# Side-chain replacements in a minibinder against a HicB-like antitoxin

A phenylalanine on a β-strand is the most distinctive residue of the site examined here, on a bacterial protein containing the HicB-like antitoxin domain of a toxin-antitoxin system. The site also takes in a second stretch of strand, an acidic loop and a helix bearing several carboxylates. The binder is a helical minibinder of 89 residues. All structures and outcomes are computed, so statements about binding describe the quality of a predicted interface, untested by experiment.

Target sequence: MRYPIVVHKDSDSDYGVTVPDIPGCFSAGDTLDTAIENAIEAIECHVEGLLIDGEDIPQPGFAEVHHQNPDFEGGTWAIASVDLSKLSGKAKRINITVPERLLTKIDAKATELGENRSNFLVTAAMEYMSKSV

Starting binder sequence: SDEPLELVLKFIGRNMKLFREFLKRLEKESGEDSEEAEEEFEETVEEAREELEELSEDLDEEDREEVEESFKRRTKQYRGFLKYILKRR

The predicted pose of the binder on its target:
């Protein structure tokens, strides 16, 4: 999933990061790269907490939806790409049965997105659960 | 089989929610002493860690390691943002 993020820096400060679609999700870093890496981890931790609590996962919005919010003024916009397949901390191997032609389409789409089969399926399932509520 | 682990992770999540609200208030309002805010944060973390250890007594070693790592990761993120806020002035 891809979340817009806002990176802030005053002249003497570290880089601070907020996530507009996930209120209260914060990170920081002493370089831009570490601030973004920490933001990805912060999103993963926040979403894991929501899943444990049985709450819905916030869907990423478009950055322009947030441009009117003064809390994000003066910041630099970026995109945090988050791999949701690592949530819960412990992966379980499972076997499933999928129609052969559908599996071919799944693998082709996963490859198009630069994902493996497992990551694609986990991401798709989480997105579906967020919509189907 | 996972009910004790889930309860401990919910405890962690609840404390992180309180830390988020504290940081959000601090970012929005000025006037709090930086040293006092840092002390309050670290005292709250230590109190939560001590309570976490008690709640985790019934977990096996693998699950205890998981909750300890989760707590460390989450508090690291909030500690980093606290330092960012305090440096801004």
């Amino acid at each position: 999933m891809r979340y817009p993020i806002v990176v802030h820096k005053d002249s003497d400060s570290d880089y601070g990061v907020t996530v507009p679609d996930i209120p209260g999700c914060f990170s920081a870093g002493d370089t831009l790269d570490t601030a973004i890496e920490n933001a990805i981890e912060a999103i993963e931790c926040h979403v894991e907490g929501l899943l444990i609590d049985g709450e819905d996962i916030p869907q990423p919005g478009f950055a322009e939806v947030h441009h009117q919010n003064p809390d994000f003024e003066g910041g630099t916009w970026a995109i945090a790409s988050v791999d949701l397949s690592k949530l819960s901390g412990k992966a379980k191997r499972i076997n499933i049965t999928v129609p052969e032609r559908l599996l071919t389409k799944i693998d082709a789409k996963a490859t198009e997105l630069g994902e493996n089969r497992s990551n694609f399926l986990v991401t798709a399932a989480m997105e579906y659960m967020s919509k189907s509520v | 089989s996972d009910e004790p682990l889930e309860l401990v992770l919910k405890f962690i999540g609840r404390n992180m929610k309180l830390f988020r609200e504290f940081l959000k208030r601090l970012e929005k309002e000025s006037g709090e002493d930086s040293e006092e805010a840092e002390e309050e944060f670290e005292e709250t973390v230590e109190e939560a860690r001590e309570e976490l250890e008690e709640l985790s007594e019934d977990l096996d070693e693998e699950d205890r390691e998981e909750v300890e790592e989760s707590f460390k990761r989450r508090t690291k993120q909030y500690r980093g943002f606290l330092k960012y806020i305090l440096k801004r002035r």

Each variant is made from, and compared with, the parent sequence, meaning the best design up to that point.

## R73I/Y84M

In binder helix 3, R73 rests against target E41 and pairs with E48, while Y84 lies along target S13 to G16. The double replacement is predicted to impair binding. No reliable bound position emerges; the lost charge, the lost ring or both may be responsible.

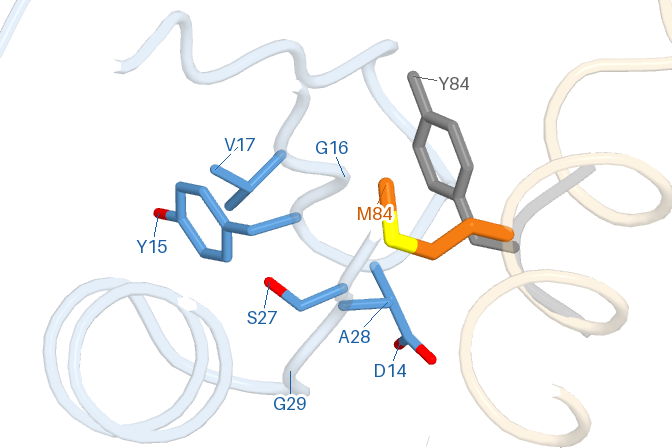
Y84M overlaid on the earlier pose near target D14, Y15 and G16, with the old side chain gray, the new one orange and target residues blue. Here and below, any dashes link polar atoms that lie close in one sampled model; some don't hold up in repeat predictions, and the text doesn't count them.

## L9W/Y84T

Binder L9, in helix 1, touches target I52 and becomes tryptophan, while Y84 gives up its ring beside target S13 to G16. The predicted effect is negative. The binder cannot be placed with confidence, and the effects of the two changes cannot be separated.

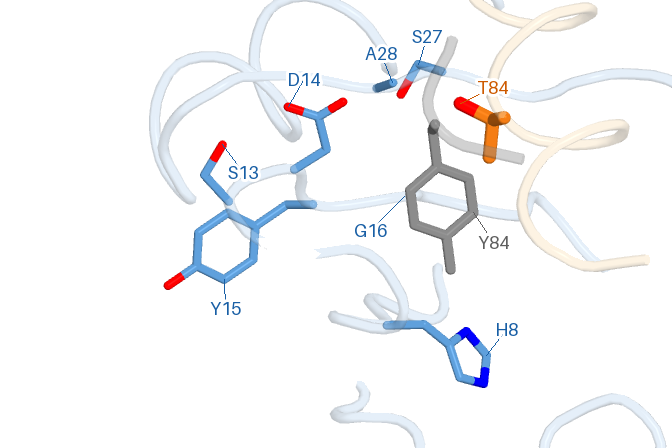
Y84T beside target H8, S13, Y15 and G16.

## F81H/R88T

Both replacements fall in helix 3, where binder F81 meets the target phenylalanine, F26, and binder R88 forms a salt bridge with target D10. This variant is expected to be a weaker binder. Its pose is uncertain, perhaps because histidine is too polar for F26 and threonine cannot supply the ion pair.

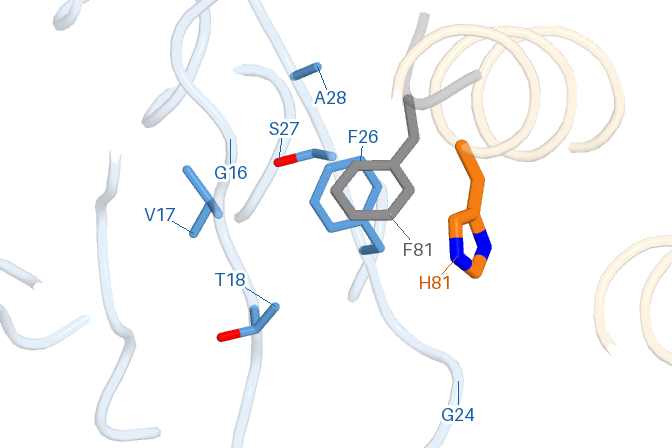
F81H near target G16, T18 and F26.

## F81M/R88E

The same binder residues, partners of target F26 and D10, now become methionine and glutamate. Together they are expected to reduce affinity. No dependable complex is obtained. Methionine lacks a flat aromatic face and glutamate may repel D10, so either could contribute.

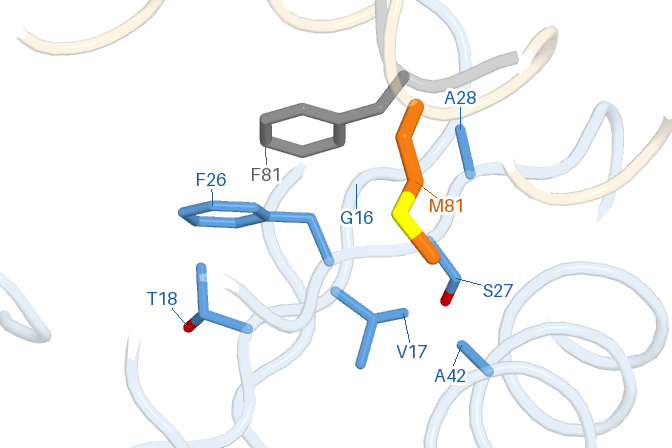
F81M near target T18, F26 and A42.

## Q77H/K87Q

In helix 3, binder Q77 hydrogen-bonds to target E41 and touches A42; binder K87 contacts target S13 and pairs with D14. The predicted effect is strongly positive, and the variant becomes the parent sequence.

H77 keeps the hydrogen bond and fits against target N38, E41 and A42. Q87 lies against target S13 and D14, bonding to the D14 backbone. Elsewhere, binder K76 and K83 gain salt bridges to target E41 and D14, respectively, and binder Y78 reaches F26, although binder R74 loses its bridge to E48. Helix 3 appears to seat better overall, but neither replacement can be credited alone.

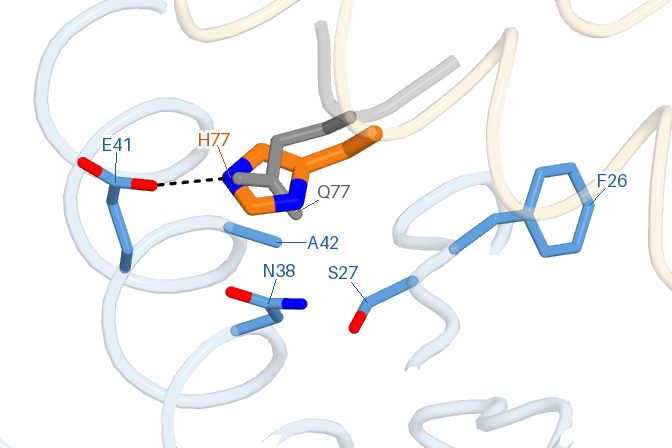
Q77H among target N38, E41 and A42.

## K10Q/K24T

Two helix 1 lysines change: K10, now against target D53, and K24, which has no persistent partner in this parent sequence. The pair is expected to enhance affinity and is carried forward. Q10 only grazes target I52 and D53, as T24 does F26, so their direct contacts do not explain the gain.

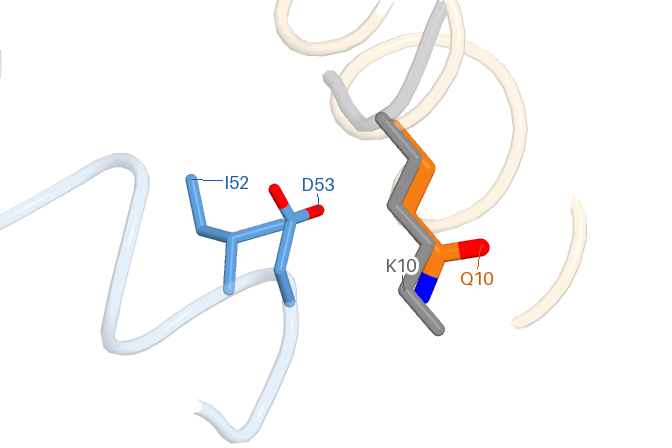
K10Q beside target I52 and D53.

## Q10N

Binder Q10, at the fringe of target I52 and D53, is shortened by one methylene. Binding is predicted to be impaired. N10 makes similarly faint contact, but binder H77 loses a hydrogen bond to target S27, suggesting an indirect effect on helix 3.

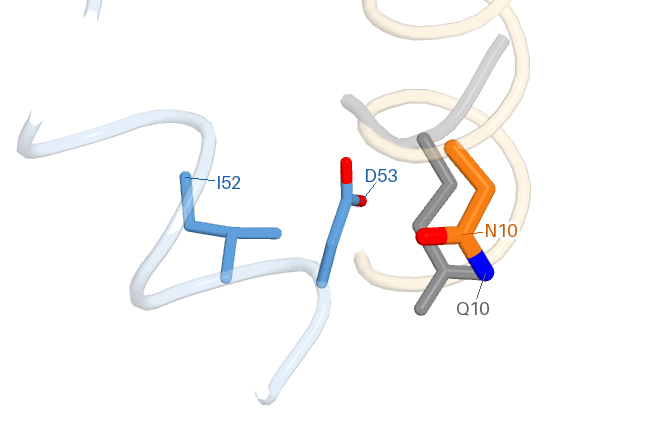
Q10N beside target I52 and D53.

## L9H/Y84Q

Polar side chains replace binder L9, on target I52, and binder Y84, on target H8, S13, Y15 and G16. The result is expected to be a much weaker binder, and it has no well-defined pose. Loss of nonpolar packing on both helices is a plausible cause.

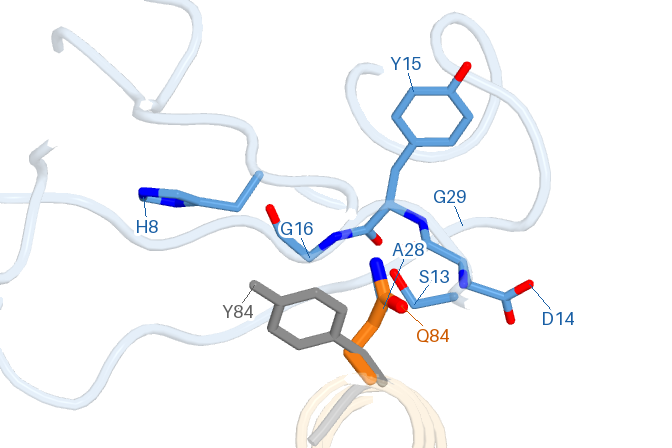
Y84Q overlaid on the earlier pose near target H8, S13, Y15 and G16.

## R74Y

Binder R74 leans on C45 in the target helix. Tyrosine here is predicted to impair binding severely. It scarcely reaches C45, and the bond between binder H77 and target S27 disappears. A rigid ring probably fits this space less readily than the flexible arginine chain.

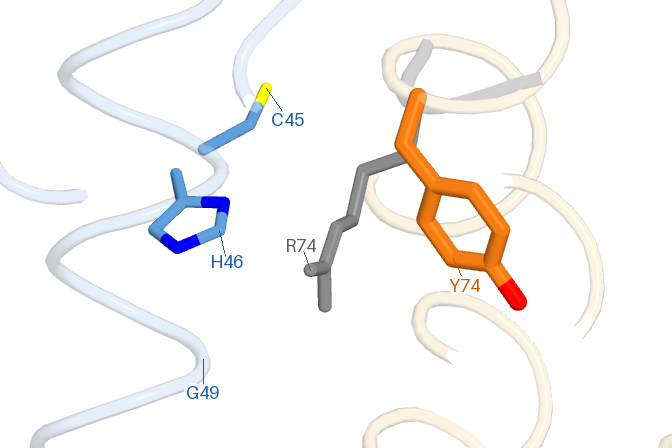
R74Y near target C45, H46 and G49.

## F81L

In the parent sequence, binder F81 covers target G16, T18 and F26. With leucine as the only change, the predicted effect is strongly negative. No convincing pose remains, which suggests that these strands need the breadth of a phenyl ring as well as its hydrophobicity. The earlier histidine and methionine variants fit this reading.

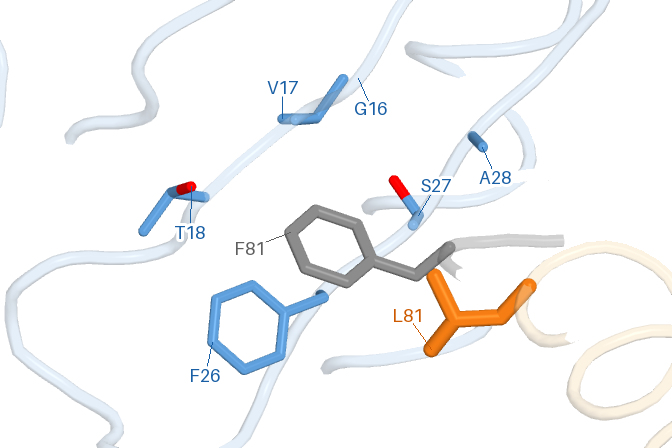
F81L over target G16, T18 and F26.

## L9W/R20N

This variant enlarges binder L9, next to target I52, and shortens binder R20, which reaches target G24 from helix 1. It is expected to reduce affinity. Both new residues keep those partners, yet binder R73 leaves target C45 and binder H77 loses its bond to S27. Changes in helix 1 may therefore disturb the seating of helix 3.

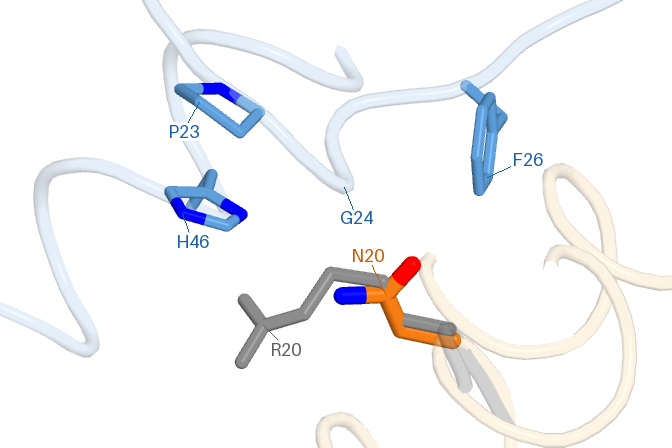
R20N near target G24, F26 and H46.

## K17N

Binder K17, in helix 1, forms a salt bridge with target E55. The asparagine variant is expected to be a weaker binder. N17 makes no lasting contact, presumably because a short, neutral amide offers neither the reach nor the charge for this acidic patch.

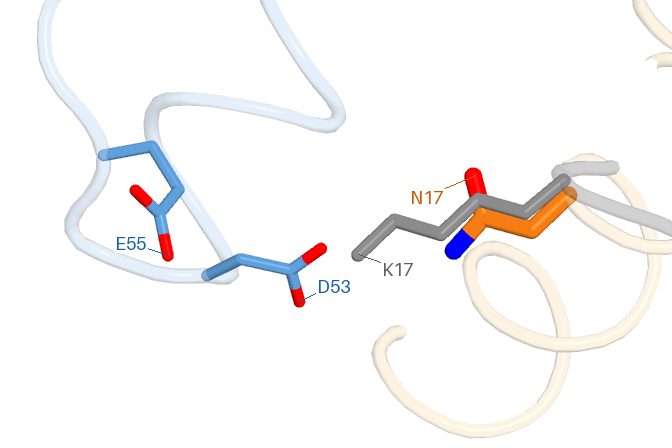
K17N near target D53 and E55.

## G13N

Binder G13, one helical turn from K17, has no stable contact with the target. Asparagine here is predicted to improve binding and joins the parent sequence. N13 nestles against target G49 and D53, hydrogen-bonding to the G49 backbone and to D53, while binder H77 adds packing against target S27. The amide seems to fill vacant space and satisfy the polar groups around it.

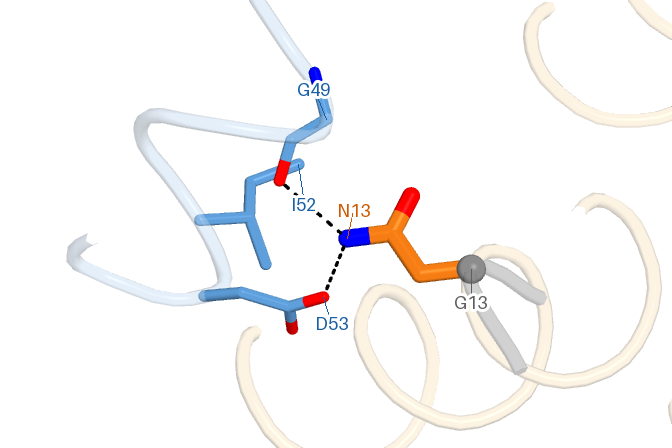
G13N beside target G49, I52 and D53.

## R20E/K28R

The charge of binder R20, against target G24 and H46, is reversed, and binder K28, which lacks a regular partner, becomes arginine. The predicted effect is neutral, so the parent sequence stands. E20 retains G24 and hydrogen-bonds to H46, while R28 brushes target D71. Gains elsewhere, including binder F81 on target S27, may offset losses such as the salt bridge from binder R88 to D10.

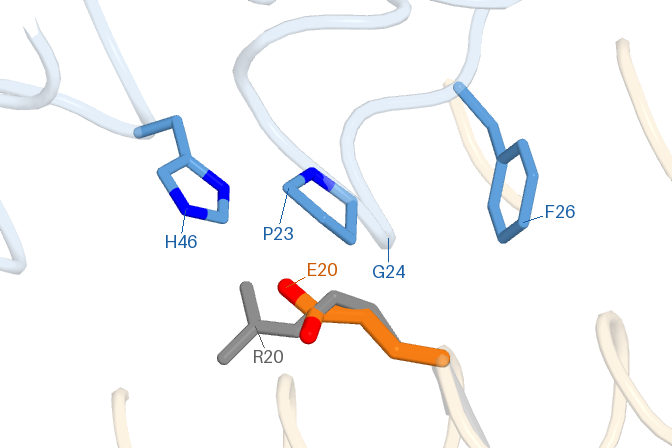
R20E near target G24, F26 and H46.

## N13Y/E66Q

Binder N13 bonds to target G49 and D53, whereas binder E66, in helix 3, only skims target G89 and K90. Replacing both is expected to reduce affinity. Y13 contacts target G49, L50 and D53 without those hydrogen bonds, Q66 finds no steady partner, and binder D63 loses a salt bridge to K90. New bonds from binder Q10 and R74 to the target backbone apparently fail to compensate.

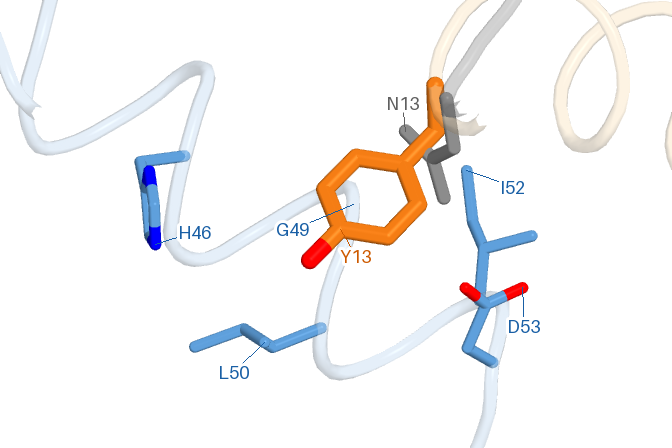
N13Y beside target G49, L50 and D53.

## R20E/D58G

Binder R20, on target G24 and H46, again becomes glutamate, now with glycine replacing D58, a binder loop residue without sustained target contact. Predicted binding is essentially unchanged, and neither replacement is kept. E20 again touches G24 and bonds to H46, while G58 stays unengaged. Position 20 thus seems not to require a positive charge.

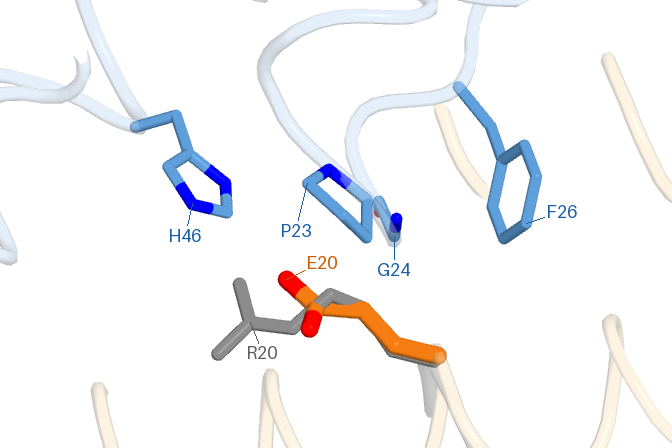
R20E beside target P23, G24 and H46.

## The resulting design and the target's preferences

The best design carries K10Q/G13N/K24T/Q77H/K87Q. Its interface is modelled with confidence, and it is expected to be a much stronger binder than the starting design.

Final binder sequence: SDEPLELVLQFINRNMKLFREFLTRLEKESGEDSEEAEEEFEETVEEAREELEELSEDLDEEDREEVEESFKRRTKHYRGFLKYILQRR

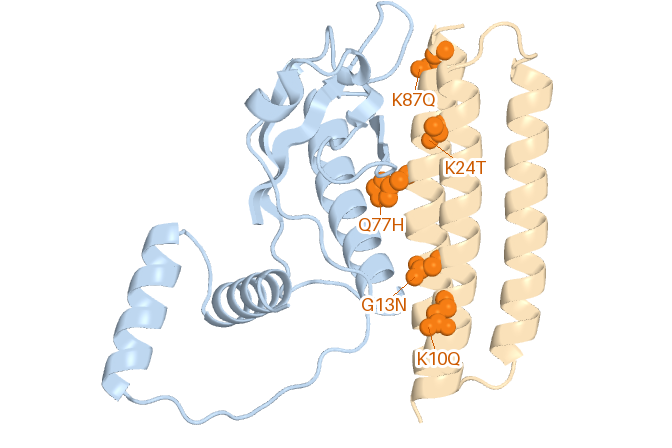
The final complex, with the target pale blue, the binder pale orange and side chains that differ from the start as orange spheres.

The predictions favor an interface centred on binder helix 3. Single replacements support a phenyl ring at 81, over target G16, T18 and F26, and flexible arginine at 74, against C45. Histidine at 77, bonding to target S27 and E41, and glutamine at 87, bonding to the D14 backbone, are favored as a pair. Binder Y84, R73 and R88 also appear worth keeping, as does L9 in helix 1, although all are tested only in combination.

Along helix 1, the predictions favor a small hydrogen-bonding amide at 13, facing target G49 and D53, and lysine at 17, facing D53 and E55. Glutamine at 10 and threonine at 24 are favored together, while position 20 accepts arginine or glutamate. They disfavor leucine at 81, tyrosine at 74 and asparagine at 10 or 17, and, less certainly, a bulky ring at 9 or 13 or loss of the ring at 84.